Side-chain replacements in a nanobody directed at a bacterial DUF4258 protein

The site on this bacterial DUF4258 domain-containing protein poses a problem of mixed chemistry. It is built largely from loops, in which acidic and basic side chains lie among prolines and other nonpolar residues. A binder has to cover the nonpolar surface while compensating any charged group that it cuts off from water.

The target sequence is: MNYDTIRQCVQGCRFTDHARREMETEPLGRISVDEILGVLDSGGIIEEYPDDGPYPSCLIFGRTQEGRPLHVVCAPVVDEGRLIIITVYQPDPARWEADWRRRKVR

The starting binder, a 120-residue nanobody (VHH), is: QVQLQESGGGLVQPGGSLRLSCAASGFTLSKYSMYWVRQAPEKGLEWVSTISSNRNKTYYKDSVKGRFTVSRDNAKNTLYLQMNSLKPEDAAQYYCATLEYKGDVRYAYRGQGTQVTVSS

The predicted pose of the binder on its target:
């Protein structure tokens, strides 16, 4: 999966009920649709989950216009031109290296 | 038993400065990532700044970069936010926070907050 696949599907972006609840309840501040769309526009894939069902998914890291680091798990459905937003959160520096791309060893 | 108490808020003119303090008890502040968040009336909670557990890395929302500085004093177990060049849009209740994980659930610990008012 490459980032062009994500870009093809962004116009059909759809949020699960789970993702919407996470956006409202993020302990470090609410996450808006505009923040997520900005991350999708400027971010990059940092992990892939090819065994996820019903669709393969990936983890995207990017920064909002205000510099806020976010992680977005999404699944592109290329045949339908849709991008399903599965989960979203602000990464914790206790769990992630300073680049927000590499997991810290526990 | 984890407790956080913010102080140092007040009324200031545009362009003024304030230093917020966050006294921690029940845990060693320097071992945890710490956060400043704020909430203005009728707005959602908003991230402002992060300091990683060993002070090697600090992070700021772009609109406060160059004006705000997060720091800590290990001897006092206290987190600080130095706020310079304050603007009306910075007016909010400010909270310090830390995160704890119990299984899959992420909990935020925040104090009662301290009010920052910016008016001409």
């Amino acid at each position: 999966m490459n980032y062009d696949t994500i870009r093809q599907c962004v116009q059909g972006c759809r949020f699960t009920d789970h993702a919407r609840r996470e956006m409202e309840t993020e302990p470090l501040g609410r996450i808006s649709v505009d923040e997520i769309l900005g991350v999708l526009d400027s971010g990059g894939i940092i992990e892939e989950y090819p065994d996820d069902g019903p669709y393969p998914s990936c983890l995207i890291f990017g920064r909002t216009q205000e510099g806020r680091p976010l992680h977005v798990v999404c699944a592109p459905v290329v045949d339908e031109g849709r991008l399903i937003i599965i989960t979203v959160y602000q990464p914790d520096p206790a769990r992630w290296e300073a680049d927000w791309r590499r997991r810290k060893v526990r | 038993q984890v407790q956080l108490q913010e102080s140092g808020g007040g009324l200031v003119q545009p362009g003024g400065s304030l230093r917020l303090s966050c006294a921690a008890s029940g845990f060693t502040l320097s071992k945890y990532s710490m956060y400043w968040v704020r909430q203005a009336p009728e707005k959602g909670l908003e991230w402002v700044s992060t300091i990683s557990s060993n002070r090697n890395k600090t992070y700021y929302k772009d609109s406060v970069k160059g004006r705000f500085t997060v720091s800590r004093d290990n001897a006092k177990n206290t987190l600080y936010l130095q706020m310079n060049s304050l603007k009306p849009e910075d007016a909010a209740q400010y909270y310090c926070a830390t995160l704890e994980y119990k299984g899959d659930v992420r909990y935020a610990y925040r104090g009662q907050g301290t009010q920052v008012t910016v008016s001409s």

All structures and effects on binding described here come from computational prediction, and none from experiment. Residues are numbered sequentially along each chain, without an antibody numbering scheme. Each step makes one replacement in the baseline, meaning the best design so far, either in the framework or in a complementarity-determining region (CDR).

Step 1 makes Y101T in CDR3, and the variant's affinity for the target is estimated to be far lower than that of the starting baseline. Binder Tyr101 hydrogen bonds to target Asp92 and rests against both Asp92 and Arg95. With threonine, no reliable binding geometry emerges. Threonine retains a hydroxyl, but probably lacks the reach and broad face that the ring supplies.

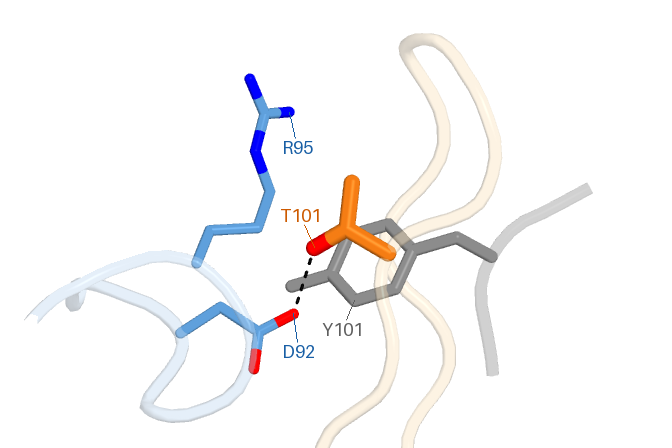
Y101T beside target Asp92 and Arg95, with the old side chain in gray, the new one in orange and target residues in blue. Here and below, any dashes link polar atoms that lie close in one sampled model; the text counts only contacts that most of the models share.

In step 2, the predicted effect of L99Y, also in CDR3, is to reduce binding greatly. Binder Leu99 fits against target Pro27, Leu28 and Asp92, spanning separate loops. The tyrosine variant cannot be placed on the target with confidence, which suggests that a longer, rigid, polar-tipped ring does not suit the space leucine occupies.

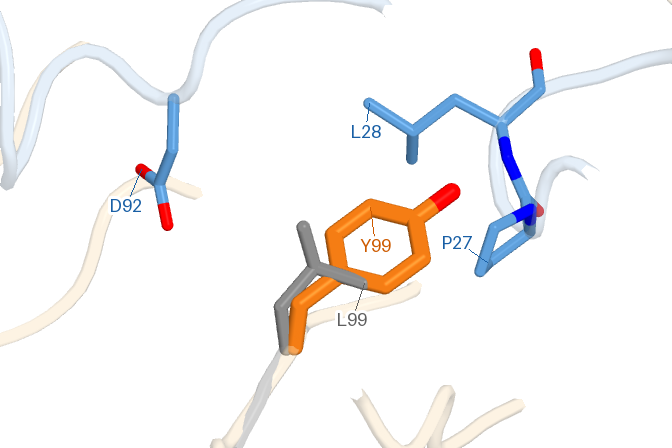
L99Y, with the variant laid onto the earlier design's pose, near target Pro27, Leu28 and Asp92.

The binder with R106L, step 3, is predicted to underperform the baseline by a wide margin. Arg106 in CDR3 forms a salt bridge with target Glu26 and lies against Pro27. Leucine offers hydrocarbon surface but no charge, and the variant has no dependable bound arrangement. Loss of the ion pair is a plausible cause.

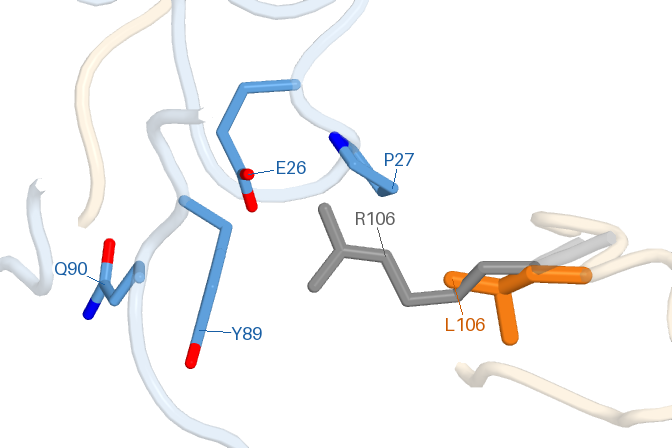
R106L with target Glu26, Pro27, Tyr89 and Gln90.

If the binder is given T50Y, as in step 4, it is expected to bind the target worse. Thr50 in CDR2 sits against target Pro93, whereas the tyrosine variant's placement is uncertain. Aromatic rings often stack well on proline, but here there may be too little room for one. The starting design remains the baseline.

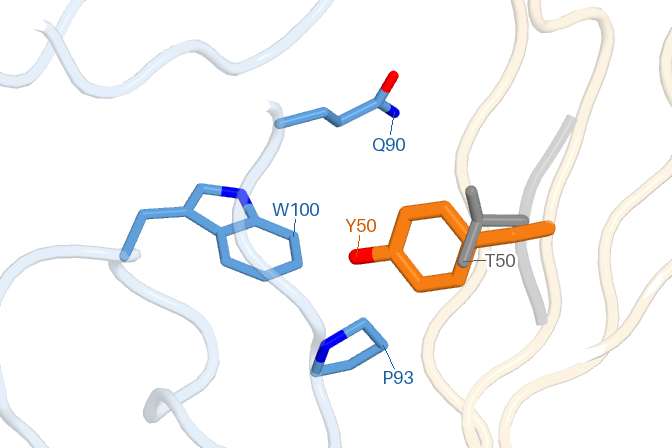
T50Y, with the variant laid onto the earlier design's pose, near target Gln90, Pro93 and Trp100.

Under Y107K, step 5, the computed affinity moves upward. Neither tyrosine nor lysine at this CDR3 position keeps a steady contact with the target, so direct contacts do not explain the gain. Elsewhere, binder Arg106 acquires a salt bridge to target Asp92, and binder Tyr35 trades its hydrogen bond to Asp92 for packing against it. The effect may be indirect, through the conformation or charge of CDR3. Y107K joins the baseline.

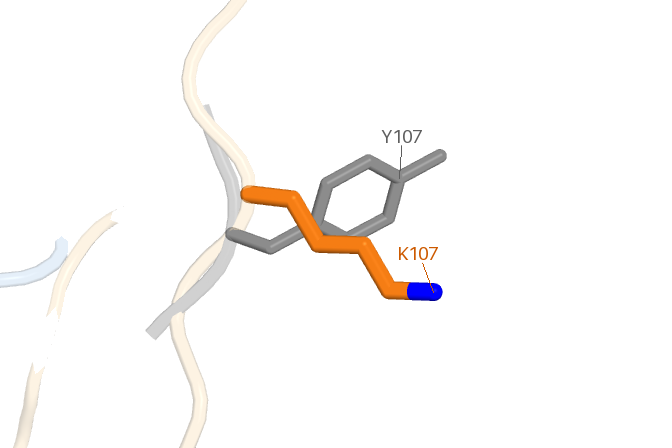
Y107K, with no target residue close enough to be drawn.

Step 6 repeats Y101T, now alongside Lys107, and the estimated affinity is far below the baseline's. Binder Tyr101 again contributes a hydrogen bond to target Asp92 and packing on Asp92 and Arg95, and the threonine variant again lacks a well-defined complex. Lys107 evidently does not compensate for the missing ring.

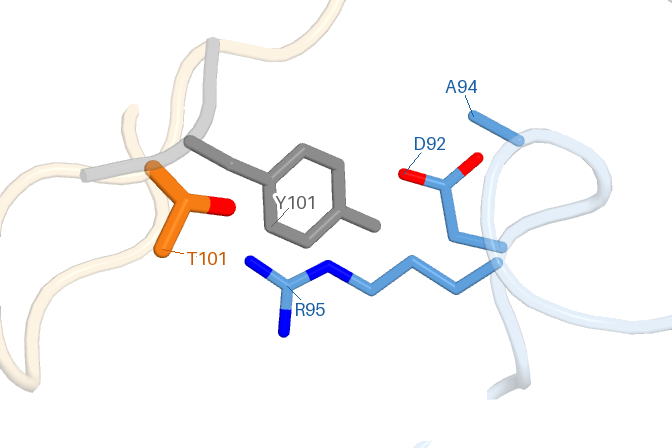
Y101T with target Asp92, Ala94 and Arg95.

In step 7, what N54D does to predicted binding is improve it. Asn54 in CDR2 only grazes target Lys104, while aspartate forms a salt bridge with it. The two side chains are nearly identical in size and shape, so the gain most likely comes from placing a negative charge beside the lysine ammonium group. The baseline now carries N54D/Y107K.

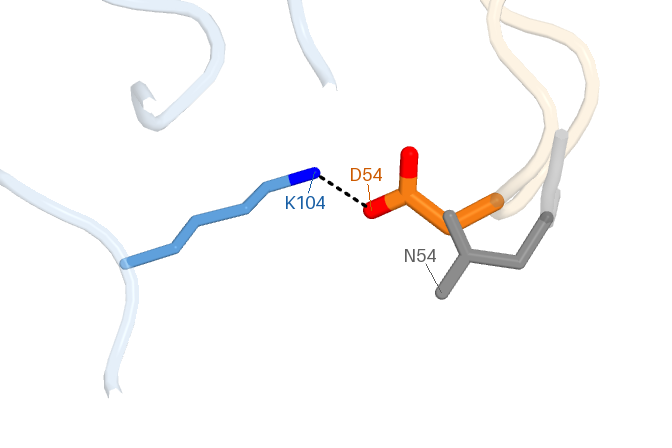
N54D with target Lys104.

Step 8 returns to R106L, and this binder is predicted to fall far short of the baseline. Binder Arg106 by now pairs with both Glu26 and Asp92 of the target while still touching Pro27. With leucine, the mode of binding is again unresolved, consistent with this acidic neighborhood preferring a long, positively charged side chain.

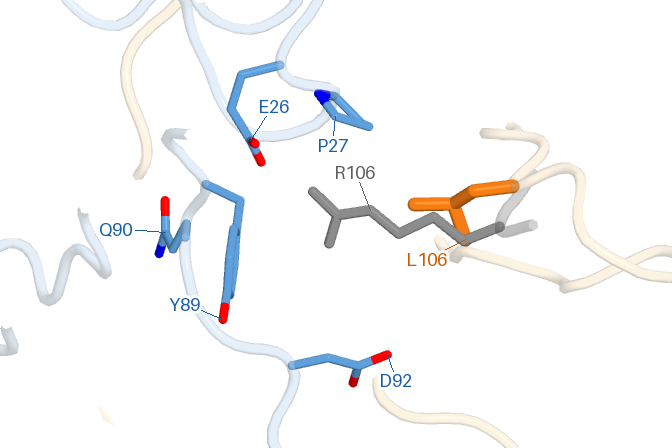
R106L with target Glu26, Pro27, Tyr89, Gln90 and Asp92.

Given Y101T in step 9, the N54D/Y107K binder is expected to bind much worse. In this baseline, Tyr101 hydrogen bonds to target Asp92 and lies along Asp92, Ala94 and Arg95. This time the variant can be placed, and its threonine merely brushes Asp92 and Arg95, supporting the inference that it is too short. Binder Tyr35 regains its hydrogen bond to Asp92, but both it and binder Leu99 stop packing on that residue. Framework Ser63 also loses its backbone hydrogen bond to target Glu66.

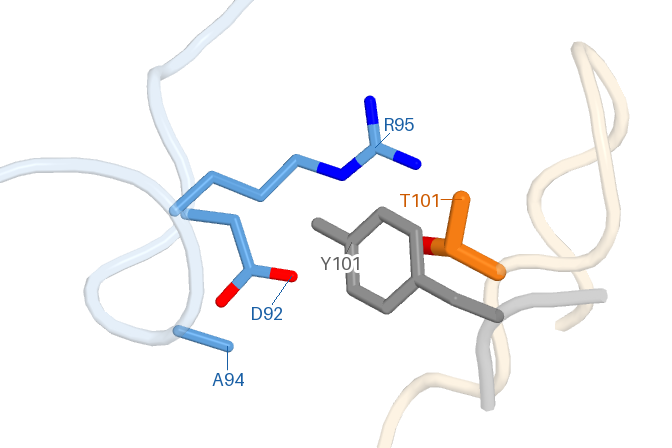
Y101T beside target Asp92, Ala94 and Arg95.

Under G103W, step 10, the modelled affinity drops steeply. Gly103 in CDR3 hydrogen bonds through its backbone to target Arg95, whereas tryptophan finds no lasting contact. Target Asp92 also loses its packing with binder Tyr35 and its salt bridge with binder Arg106. These losses need not be the cause in themselves, and the bulky indole may instead disturb how the loop sits. Glycine is retained.

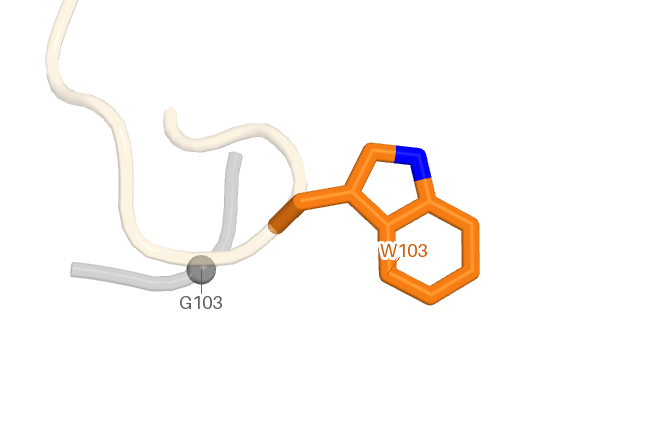
G103W, with no target residue near enough to be drawn.

Step 11 makes L99W, whose affinity is estimated to be much lower than the baseline's. Binder Leu99 lies against target Pro27, Leu28 and Asp92, and no trustworthy complex is obtained with tryptophan in its place. Since tryptophan is also largely nonpolar, hydrophobicity alone appears insufficient, and size or shape probably matters.

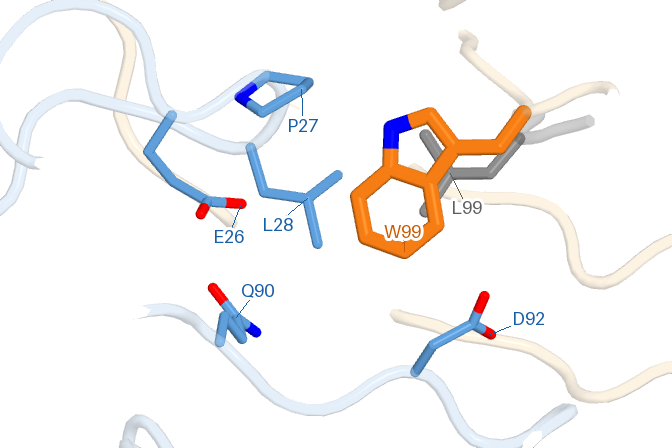
L99W with target Glu26, Pro27, Leu28, Gln90 and Asp92.

In step 12, the computed effect of L99H is a large reduction in binding. Leucine's packing on target Pro27, Leu28 and Asp92 gives way to an uncertain placement of the binder. Histidine is smaller than tyrosine or tryptophan, so bulk is unlikely to be the whole explanation. All three carry flat rings with polar groups, and the position seems to prefer a branched aliphatic side chain.

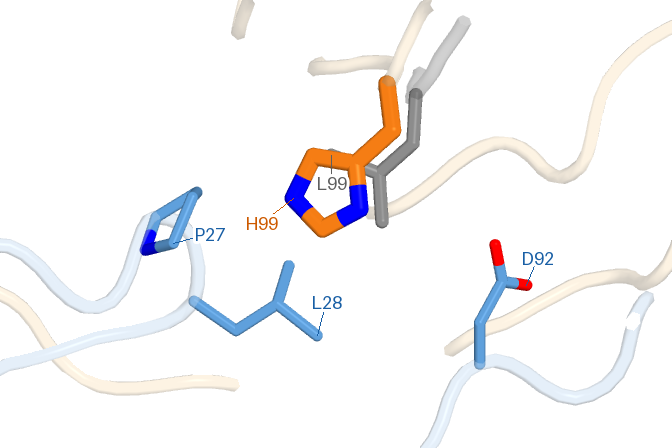
L99H with target Pro27, Leu28 and Asp92.

The binder with S52V, step 13, is predicted to underperform the baseline severely. Ser52 in CDR2 touches target Pro93, and the valine variant settles into no reliable pose. Although valine might seem a natural partner for proline, it adds a branch close to the backbone and removes a hydroxyl. Either crowding or lost polarity could be responsible.

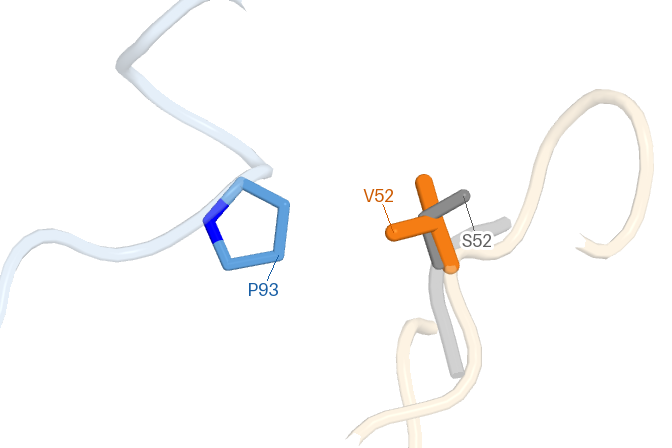
S52V with target Pro93.

If the binder is given Y35F, as in step 14, it is expected to bind the target far better. Tyr35 in CDR1 contacts target Leu28, Asp92 and Pro93, and phenylalanine keeps only Leu28 and Pro93. Nearby, binder Ser33 gains hydrogen bonds to Asp92 and to the backbone of target Ala94. The tyrosine hydroxyl, which has no hydrogen bond to the target in this baseline, may be costly to bury, and its removal may let Ser33 engage. The gain comes even though binder Tyr101 loses contact with Ala94 and binder Arg106 loses its salt bridge to Asp92. The baseline becomes Y35F/N54D/Y107K.

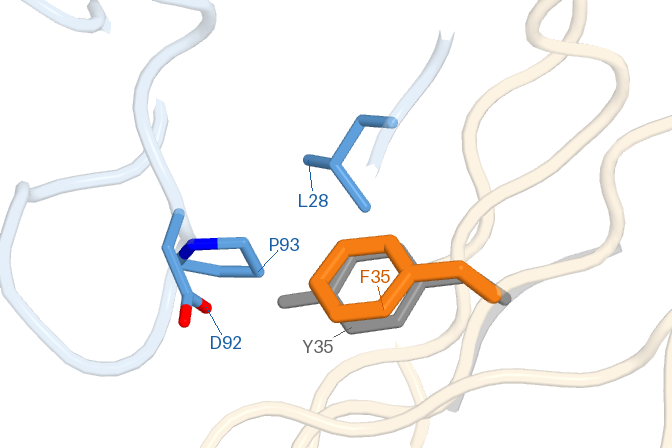
Y35F with target Leu28, Asp92 and Pro93.

Under G103D, step 15, the predicted affinity hardly moves. The backbone hydrogen bond from binder Gly103 to target Arg95 disappears and aspartate makes no persistent contact, while binder Phe35 picks up packing on target Asp92. Tryptophan loses the same hydrogen bond and fares far worse, so its penalty more likely reflects its bulk or nonpolar character. G103D is not carried forward.

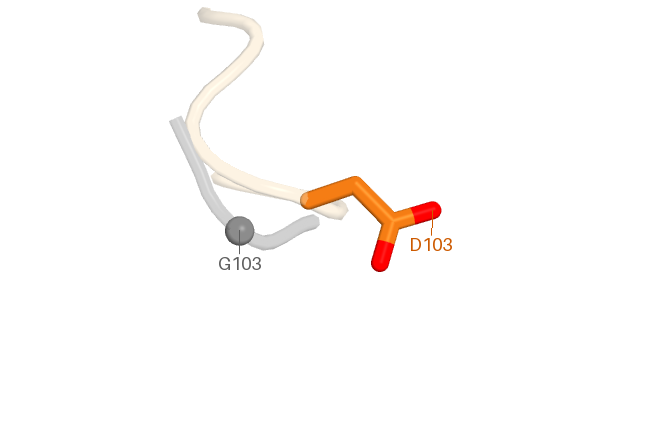
G103D, with no target residue close enough to be drawn.

Step 16 makes K57W, and the variant's affinity is estimated to be close to that of the baseline. Lys57 in CDR2 leans on target Ala98, while tryptophan makes no consistent contact with the target. The Ala98 contact therefore seems to contribute little, and lysine stays.

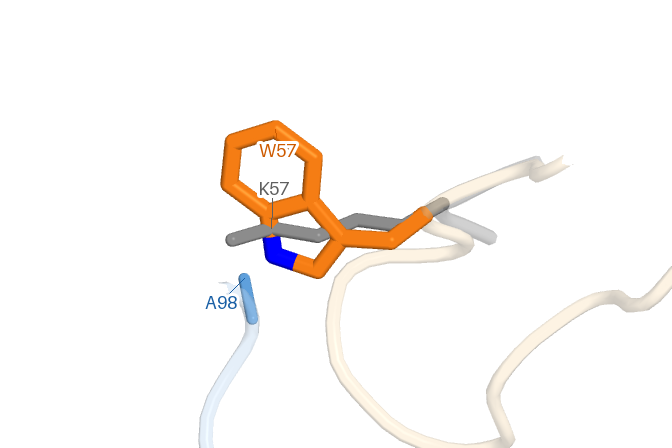
K57W with target Ala98.

The best design of the series is Y35F/N54D/Y107K, which has a confidently modelled interface and is predicted to bind far better than the starting nanobody.

Its sequence is: QVQLQESGGGLVQPGGSLRLSCAASGFTLSKYSMFWVRQAPEKGLEWVSTISSDRNKTYYKDSVKGRFTVSRDNAKNTLYLQMNSLKPEDAAQYYCATLEYKGDVRKAYRGQGTQVTVSS

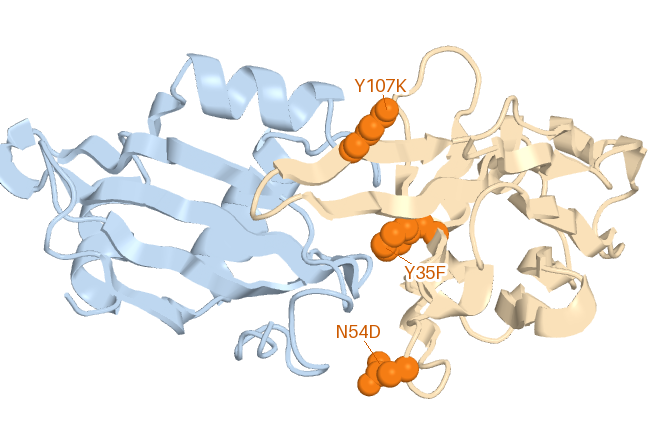
The whole final complex, with the target in pale blue, the binder in pale orange and the side chains that differ from the start as orange spheres.

The predictions favor a binder that fits closely over target Pro27, Leu28 and Pro93 while supplying polar partners to the charges around them. On the binder, this means phenylalanine at position 35 against Leu28 and Pro93, leucine at 99 against Pro27, and a tyrosine at 101 long enough to lie on target Arg95 and hydrogen bond to Asp92, as binder Ser33 also does. Complementary charges are favored at binder Arg106, facing target Glu26, and binder Asp54, facing target Lys104. Lysine is preferred to tyrosine at 107, apparently indirectly. Framework Val37, Leu45 and Trp47 meet the target's Leu28 to Arg30 stretch, and binder Lys61 to Ser63 meet target Glu66, although no step tests their importance.

The predictions disfavor aromatic rings at binder position 99, shortening Tyr101 to threonine, exchanging Arg106 for uncharged leucine and placing tryptophan at 103. Aspartate at 103 and tryptophan at 57 are tolerated without predicted benefit. At binder positions 50 and 52, beside target Pro93, the larger side chains tried both lower the computed affinity, and small hydroxyl-bearing residues remain the favored choice.